# Designing a minibinder against KhpA

The target is the RNA-binding protein KhpA from Actinomycetota.

Target sequence: MSEEDLASEDSANQQDPAGSGARPVQATAVLEHIARSLVETPDSVRVEVVDGPSHPRLNLYVAQGDMGRIIGKRGRMASAIRIVTRAAAARDGVEIDVEFVD

Starting binder sequence: NEEEKKEKKKLVKKYKEFEKIFEKIFKKIIKNNRDNPRDNDEFKKRLLKKYKKAKKVIKELIEEYAEDEED

The predicted pose of the binder on its target:
């Protein structure tokens, strides 16, 4: 649903995002779901959407000690997570970055 | 040593579950591409290629942990 972000010029307070007209709703949900399945403390998983210079960034926060499970050996798990999350963002109609915040 | 072995087993199990979730999510994304006006054969091809590459990486990672367990 992209209508909520049109507040500035297009009533973004209740409407679609100002940028591409889309917000990364499915990407956020996908990232949360994946992270919760991998960590030991699912209730501490949070995803923050931050506007960036070119496109939004999804910041993933997990409980202390859980980030290693997300990143994986040589960062390979993180790479796979970025790929699927970006694929979901494409369905949202928006390009995104994924950041694993430690 | 027994604690370390137990942790590797638990991690391998979680990665295998993630592989299944990853596959389900990508299948859903690819299926819905046909209903989205911005979807086309080129986009679908690129998405499928990225999926295959990522799936291979996950599989190799799981195998690496399994091999370490043998030693």
């Amino acid at each position: 649903m992209s209508e909520e972000d049109l507040a500035s010029e297009d009533s973004a307070n209740q409407q679609d995002p100002a940028g591409s007209g889309a917000r990364p709703v499915q990407a956020t949900a996908v990232l949360e779901h994946i992270a919760r399945s991998l960590v030991e403390t699912p209730d501490s998983v949070r995803v923050e959407v931050v506007d960036g210079p070119s496109h939004p960034r999804l910041n993933l926060y997990v409980a202390q000690g859980d980030m290693g499970r997300i990143i994986g050996k040589r960062g390979r798990m993180a790479s796979a997570i970025r790929i699927v999350t970006r694929a979901a963002a494409a369905r949202d109609g928006v390009e995104i970055d994924v950041e694993f915040v430690d | 040593n027994e604690e370390e072995k137990k942790e590797k087993k638990k991690l391998v199990k979680k990665y295998k579950e993630f592989e299944k979730i990853f596959e389900k999510i990508f299948k859903k994304i690819i299926k819905n591409n046909r209903d989205n006006p911005r979807d086309n054969d080129e986009f679908k091809k690129r998405l499928l290629k990225k999926y295959k590459k990522a799936k291979k990486v996950i599989k190799e990672l799981i195998e690496e942990y399994a091999e370490d367990e043998e030693d």

All structures and binding outcomes here are computed predictions, and none has been measured.

## 1. Val57Glu and Glu60Leu

In the binder's second helix, Val57 rests against target Arg76, while Glu60 forms a salt bridge with it. Mutating both gives a large predicted gain in affinity, and this candidate becomes the template.

The positions trade roles: Glu57 takes over the salt bridge while still packing on Arg76, and Leu60 lies against the same residue. Arginine has a charged tip on a hydrocarbon stem, and this arrangement probably serves both parts better.

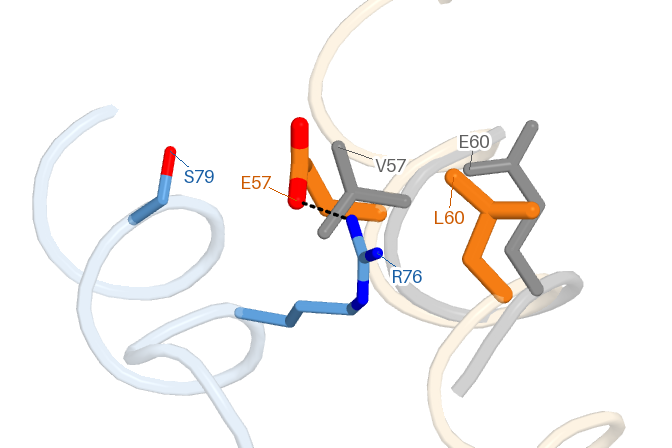
Val57Glu and Glu60Leu near target Arg76 and Ser79, with old side chains in gray (laid onto the new pose), new ones in orange and target residues in blue. Throughout, dashed lines are the polar contacts of just the one model drawn; a bond that most other predictions lack is treated as absent in the text.

## 2. Arg38Pro, Phe43Glu and Lys53Arg

Binder Arg38 sits in a loop with no steady target contact. In the second helix, Phe43 lies on target Ala90 and Arg91, and Lys53 on Ile83. Predicted affinity is lower, so the template stays.

None of the new residues holds a steady contact. Trading an aromatic ring for a charge beside Ala90 is a plausible cause, though the other mutations may contribute.

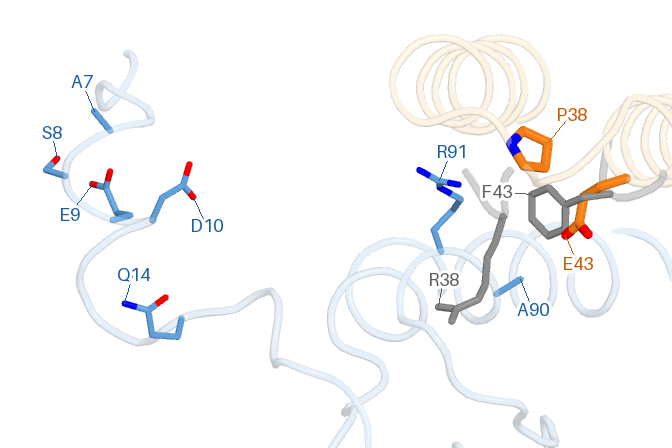
Arg38Pro and Phe43Glu, with target Ala90, Arg91 and residues near the target's N-terminus.

## 3. Ile25Leu, Ile29Arg and Leu61Val

In the binder's first helix, Ile25 meets target Val30, Ile34 and Val84, and Ile29 meets Ala87, Ala88 and Arg91. Across in the second helix, Leu61 covers target Gly72, Lys73, Arg76 and Met77. The candidate shows a large predicted loss and is dropped.

No reliable bound structure emerges, so new contacts cannot be read. Arg29 would bring positive charge near target Arg91, and Val61 would have less reach, but either explanation is conjecture.

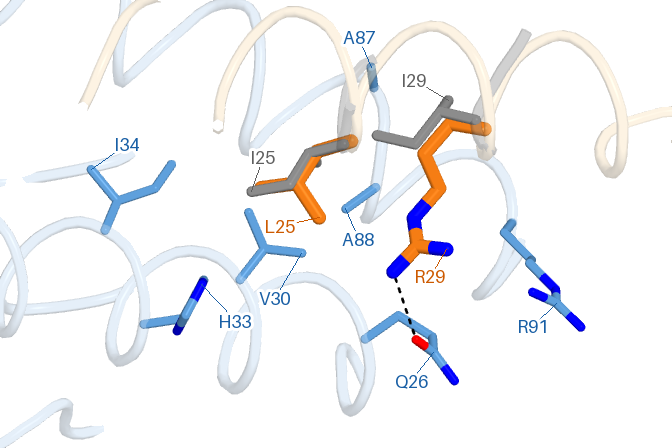
Ile29Arg and Ile25Leu, with target Val30, Ile34, Ala87, Ala88 and Arg91.

## 4. Phe22Ile and Ile29Met

Binder Phe22 touches target Val84, and Ile29 sits further along the same target helix, on Ala87, Ala88 and Arg91. Predicted affinity is higher, making this the new template.

Ile22 keeps the Val84 contact. Met29 lies on Ala87 and Arg91 and hydrogen-bonds to the latter through backbone. Elsewhere, binder Lys50 reaches target Ala87, and binder Glu64 pairs with target Arg74. A smaller residue at 22 and a more flexible one at 29 may help the helices settle together.

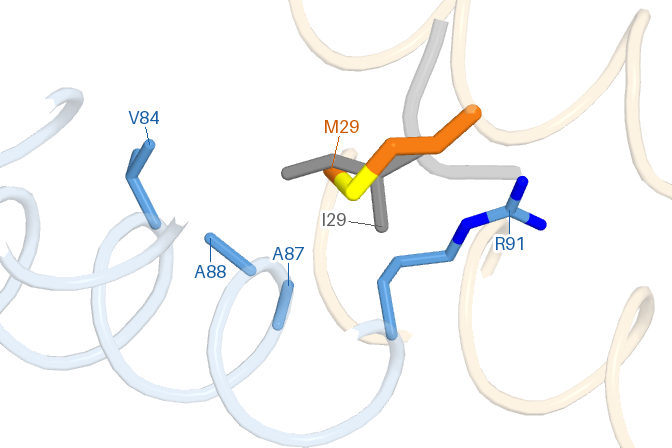
Ile29Met, with target Val84, Ala87, Ala88 and Arg91.

## 5. Met29Leu and Asn36Glu

Binder Met29 contacts target Ala87 and Arg91, whereas Asn36, in the loop, has no steady partner. Predicted affinity is essentially unchanged, and the template is kept.

Leu29 preserves methionine's contacts and adds target Ala88, while Glu36 only grazes Arg91. This patch appears to accept either hydrophobic side chain.

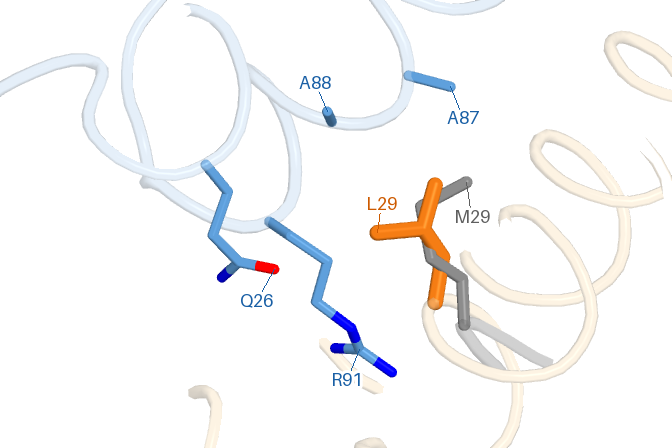
Met29Leu, with target Ala87, Ala88 and Arg91.

## 6. Lys50Glu and Glu57Asp

Binder Lys50 lies across target Ile83 and Ala87. Glu57 pairs with target Arg76 and touches Ser79. The result is a predicted loss, and neither mutation is kept.

Glu50 retains only Ile83. Asp57 hydrogen-bonds to Ser79 but loses the salt bridge. Aspartate has glutamate's charge on a side chain one carbon shorter, which suggests that reach matters here.

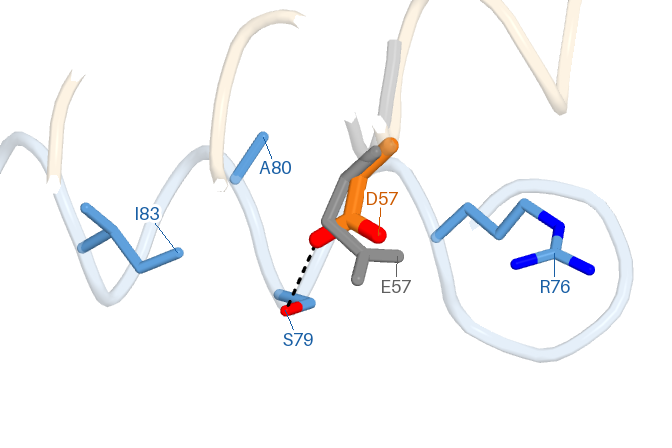
Glu57Asp, with target Arg76, Ser79, Ala80 and Ile83.

## 7. Glu64Ser and Tyr65Arg

Late in the binder's second helix, Glu64 forms salt bridges with target Arg74 and Arg76, and Tyr65 leans on Lys73. Predicted affinity is far lower, and the template stands.

Ser64 makes no steady contact, and Arg65 hardly reaches Lys73. Removing a negative charge and adding a positive one probably suits this basic stretch of the target poorly.

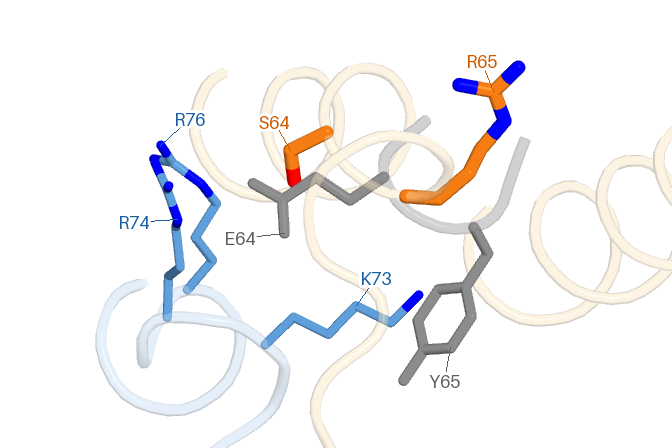
Glu64Ser and Tyr65Arg, with target Lys73, Arg74 and Arg76.

## 8. Ile25Leu, Glu57Phe and Glu64Asp

Binder Ile25 touches target Val30 and Val84. Glu57 and Glu64 both pair with target Arg76, and Glu64 also with Arg74. This candidate has lower predicted affinity and is set aside.

Leu25 exchanges Val84 for Ile34. Phe57 spreads over target Arg76, Ser79 and Ile83 but cannot form a salt bridge, and the shorter Asp64 pairs only with Arg76. The added packing seems not to repay the lost charge pairing.

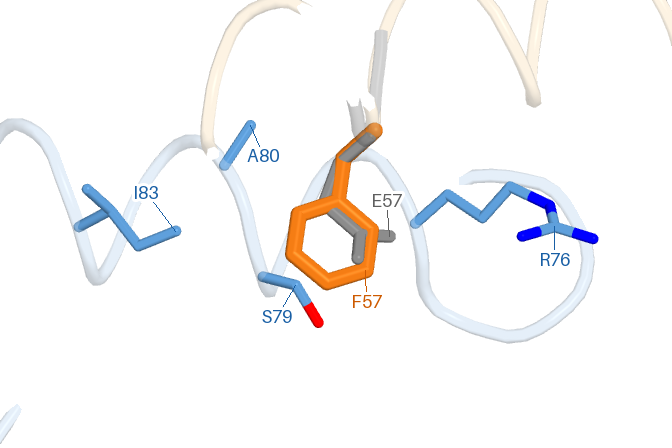
Glu57Phe, with target Arg76, Ser79, Ala80 and Ile83.

## 9. Lys10Ile and Leu11Gln

Early in the binder's first helix, Lys10 forms a salt bridge with target Glu40, and Leu11 rests on target Arg69. A predicted loss follows, leaving the template in place.

Ile10 has no steady partner, while Gln11 still lies on Arg69. The missing salt bridge is a likely contributor, although binder Met29, Phe43 and Lys50 also lose contacts at the far end of the interface.

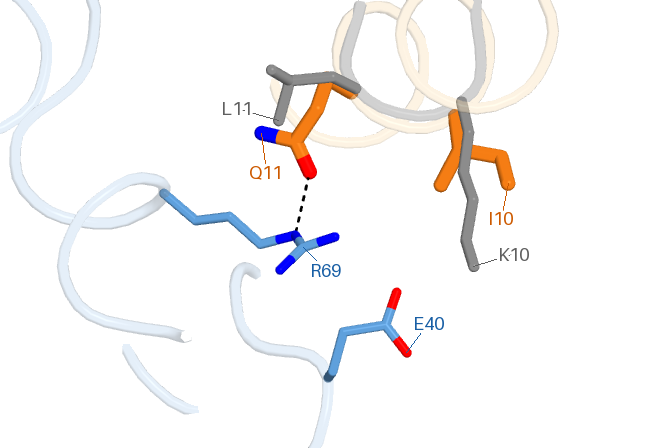
Leu11Gln and Lys10Ile, with target Glu40 and Arg69.

## 10. Met29Val and Glu57Asp

Binder Met29 sits on target Ala87 and Arg91, and Glu57 engages target Arg76 and Ser79. Predicted affinity falls steeply, so the candidate is discarded.

Val29 touches only Arg91, and Asp57 again bonds to Ser79 without a salt bridge to Arg76. The loss exceeds that of candidate 6, hinting that valine is too short at 29, though the candidates also differ at position 50.

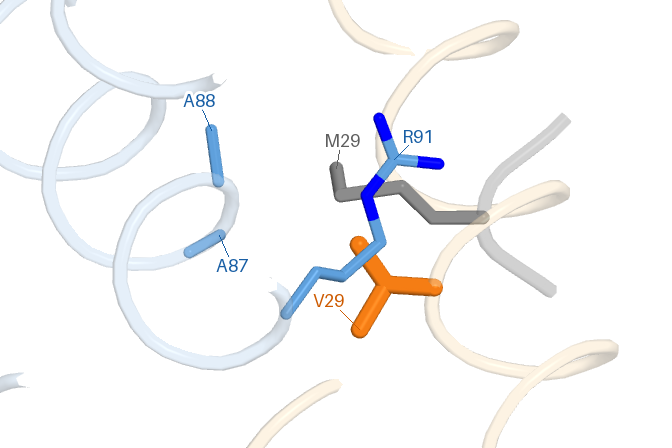
Met29Val, with target Ala87, Ala88 and Arg91.

## 11. Lys10Glu and Tyr15Phe

Binder Lys10 pairs with target Glu40, and Tyr15, further along the first helix, contacts target Leu38 and Met77. Predicted affinity is lower, and the template is retained.

Glu10, now the same charge as Glu40, makes no steady contact. Phe15 keeps only Met77. As in candidate 9, a predicted loss accompanies removal of Lys10, but neither candidate tests that change alone.

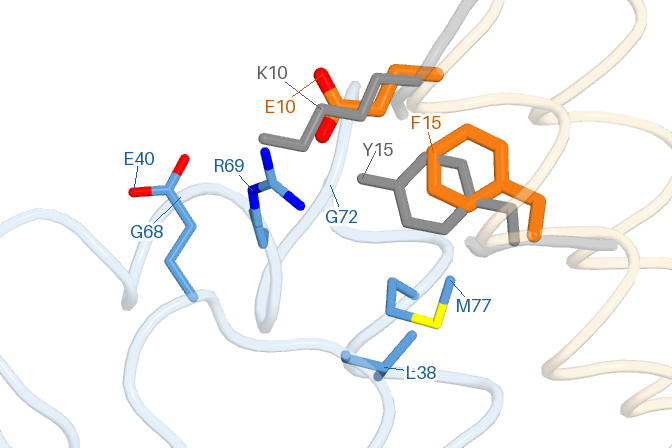
Tyr15Phe and Lys10Glu, with target Leu38, Glu40, Arg69 and Met77.

## 12. Glu7Asp, Tyr15Ser and Leu60Ile

Binder Glu7 brushes target Arg69, Tyr15 lies on Leu38 and Met77, and Leu60 on Arg76. Predicted affinity holds about level, so the template does not change.

Asp7 has no steady contact, Ser15 scarcely touches Met77, and Ile60 stays on Arg76. Binder Phe18 and Ile25 gain contacts with target Ala80 and Ile34, respectively, which may compensate. The ring at 15 appears dispensable here, strengthening the suspicion that Lys10Glu was the costly mutation in candidate 11.

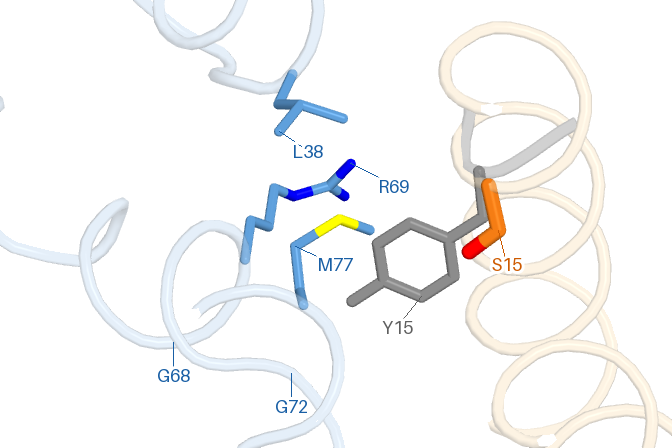
Tyr15Ser, with target Leu38, Arg69 and Met77.

## 13. Glu19Leu, Ile21Leu and Asn33Ala

All three mutations fall in the binder's first helix. Glu19 has no steady contact, Ile21 only skims target His33, Ile34 and Ser37, and Asn33 skims target Arg91. They bring a predicted gain, and the candidate becomes the template.

Leu21 packs against His33 and Ile34, perhaps because leucine carries its bulk further from the backbone. Leu19 and Ala33 make no steady target contact, but both favor helices and could help indirectly. Binder Met29 lets go of target Arg91, so that hydrogen bond seems inessential.

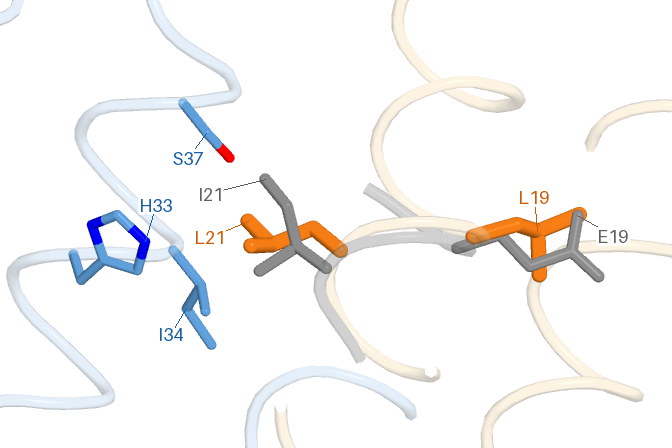
Ile21Leu and Glu19Leu, with target His33, Ile34 and Ser37.

## 14. Met29Gln, Leu47Trp and Ile58Phe

Binder Met29 now rests on target Ala87 and Ala88. In the second helix, Leu47 lightly touches target Ala87, and Ile58 sits on Met77 and Ala80. Predicted affinity is much lower, and the mutations are abandoned.

The complex cannot be modelled with confidence, so contacts offer no explanation. A polar residue at 29 and bulky rings at 47 and 58 could each disturb close hydrophobic packing.

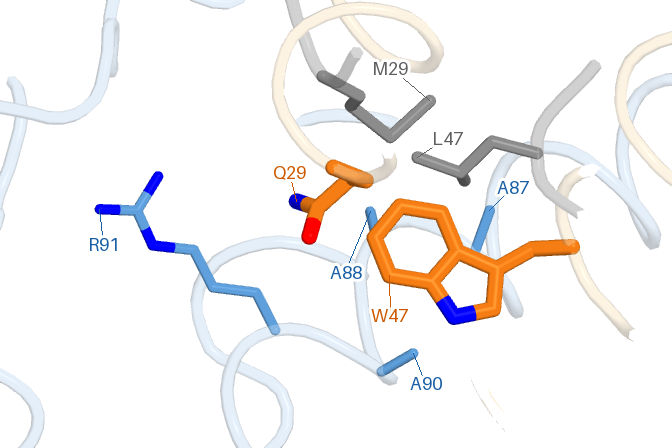
Met29Gln and Leu47Trp, with target Ala87, Ala88, Ala90 and Arg91.

## 15. Phe43His, Ala54Tyr and Glu64Gln

Along the binder's second helix, Phe43 meets target Ala90, and Ala54 fits against Ala80 and Ile83. Glu64 touches target Lys73 and pairs with Arg74 and Arg76. The predicted loss is large, and the template stays.

His43 has no steady contact. Tyr54 reaches Ile83 and Ala87 instead of Ala80, suggesting that it does not fit alanine's space. Neutral Gln64 packs on and hydrogen-bonds to Arg76, but the salt bridges are gone.

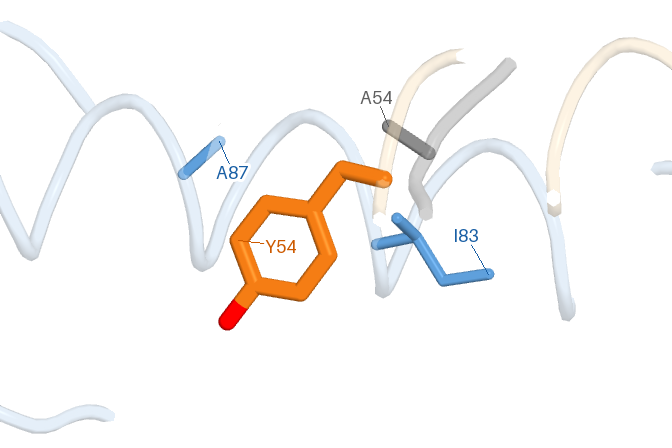
Ala54Tyr, with target Ile83 and Ala87 and the old binder laid onto the new pose.

## 16. Lys14Leu, Leu60Phe and Leu61Tyr

Binder Lys14 makes glancing contact with target Ser37 and Leu38. Leu60 lies on target Arg76, and Leu61 nestles among Gly72, Lys73, Arg76 and Met77. Predicted affinity drops sharply, and the candidate is not kept.

Leu14 gains packing on target Leu38 and Arg69, but binder Leu11 and Tyr15 lose their hold on Arg69. Phe60 has no steady contact, and Tyr61 keeps only Arg76. Aromatic rings probably fit these leucine sites poorly.

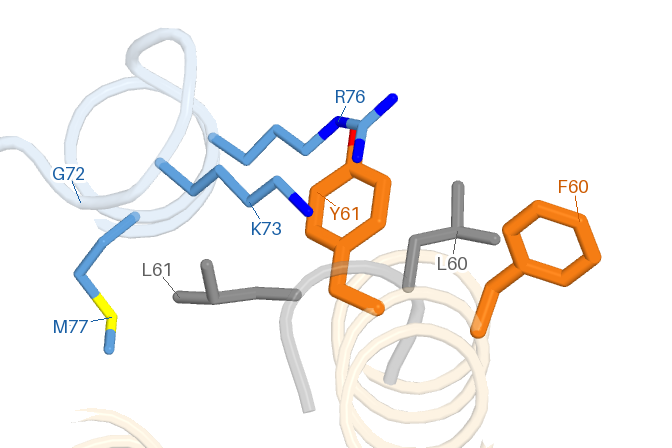
Leu61Tyr and Leu60Phe, with target Gly72, Lys73, Arg76 and Met77.

## 17. Leu11Met, Glu57Arg and Glu64Met

Binder Leu11 touches target Arg69, while Glu57 pairs with Arg76 and Glu64 with both Arg74 and Arg76. This combination gives a large predicted loss and is not carried forward.

Met11 stays on Arg69, and Arg57 hydrogen-bonds to target Ser79. Met64 lies along target Lys73, Arg74 and Arg76 without balancing their charge. Packing alone appears insufficient here, especially with a new positive charge nearby.

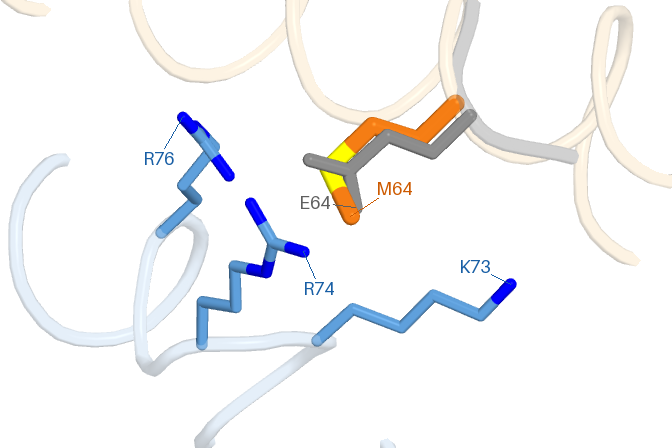
Glu64Met, with target Lys73, Arg74 and Arg76.

## What the predictions favor

The best design is candidate 13, which carries Glu19Leu, Ile21Leu, Phe22Ile, Ile29Met, Asn33Ala, Val57Glu and Glu60Leu. Its interface is confidently modelled, and its predicted affinity is far higher than the starting binder's.

Final binder sequence: NEEEKKEKKKLVKKYKEFLKLIEKIFKKMIKNARDNPRDNDEFKKRLLKKYKKAKKEIKLLIEEYAEDEED

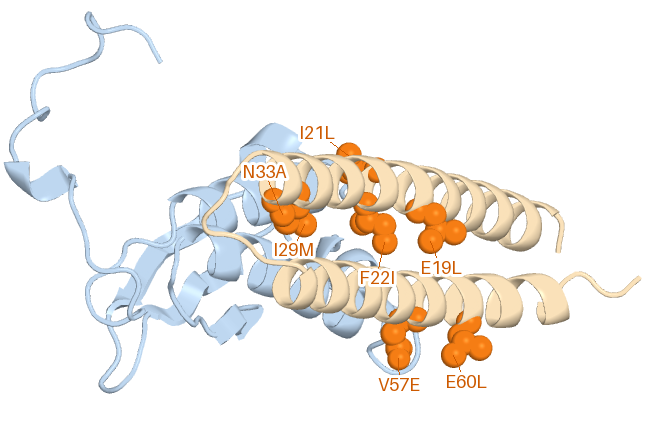
The final complex, with the target in pale blue, the binder in pale orange and side chains that differ from the start as orange spheres.

Mutations always came in groups, so preferences at single positions are inferences. The clearest concerns the target's basic patch of Lys73, Arg74 and Arg76. Here the predictions favor glutamate at binder positions 57 and 64, leucine or isoleucine at 60, and leucine at 61, with Tyr65 and Asp68 meeting target Lys73. Every candidate that shortens, neutralizes or reverses either glutamate shows a predicted loss.

The target's helical face favors fitted hydrophobic residues. Binder Phe18 and Leu21 cover the area around target Ile34, while Ile22, Ile25 and Phe26 gather on Val84. Methionine or leucine suits position 29 beside target Ala87, and binder Phe43 covers Ala90. Binder Ala54 and Ile58 lie close against target Ala80. Lysine at binder position 10 seems worth keeping, although its salt bridge is absent from the final model, whereas Tyr15 appears replaceable.

The predictions argue against short or polar residues at binder position 29, polar replacements for Phe43, large rings at 54, 58, 60 and 61, and added positive charge facing the target's basic patch.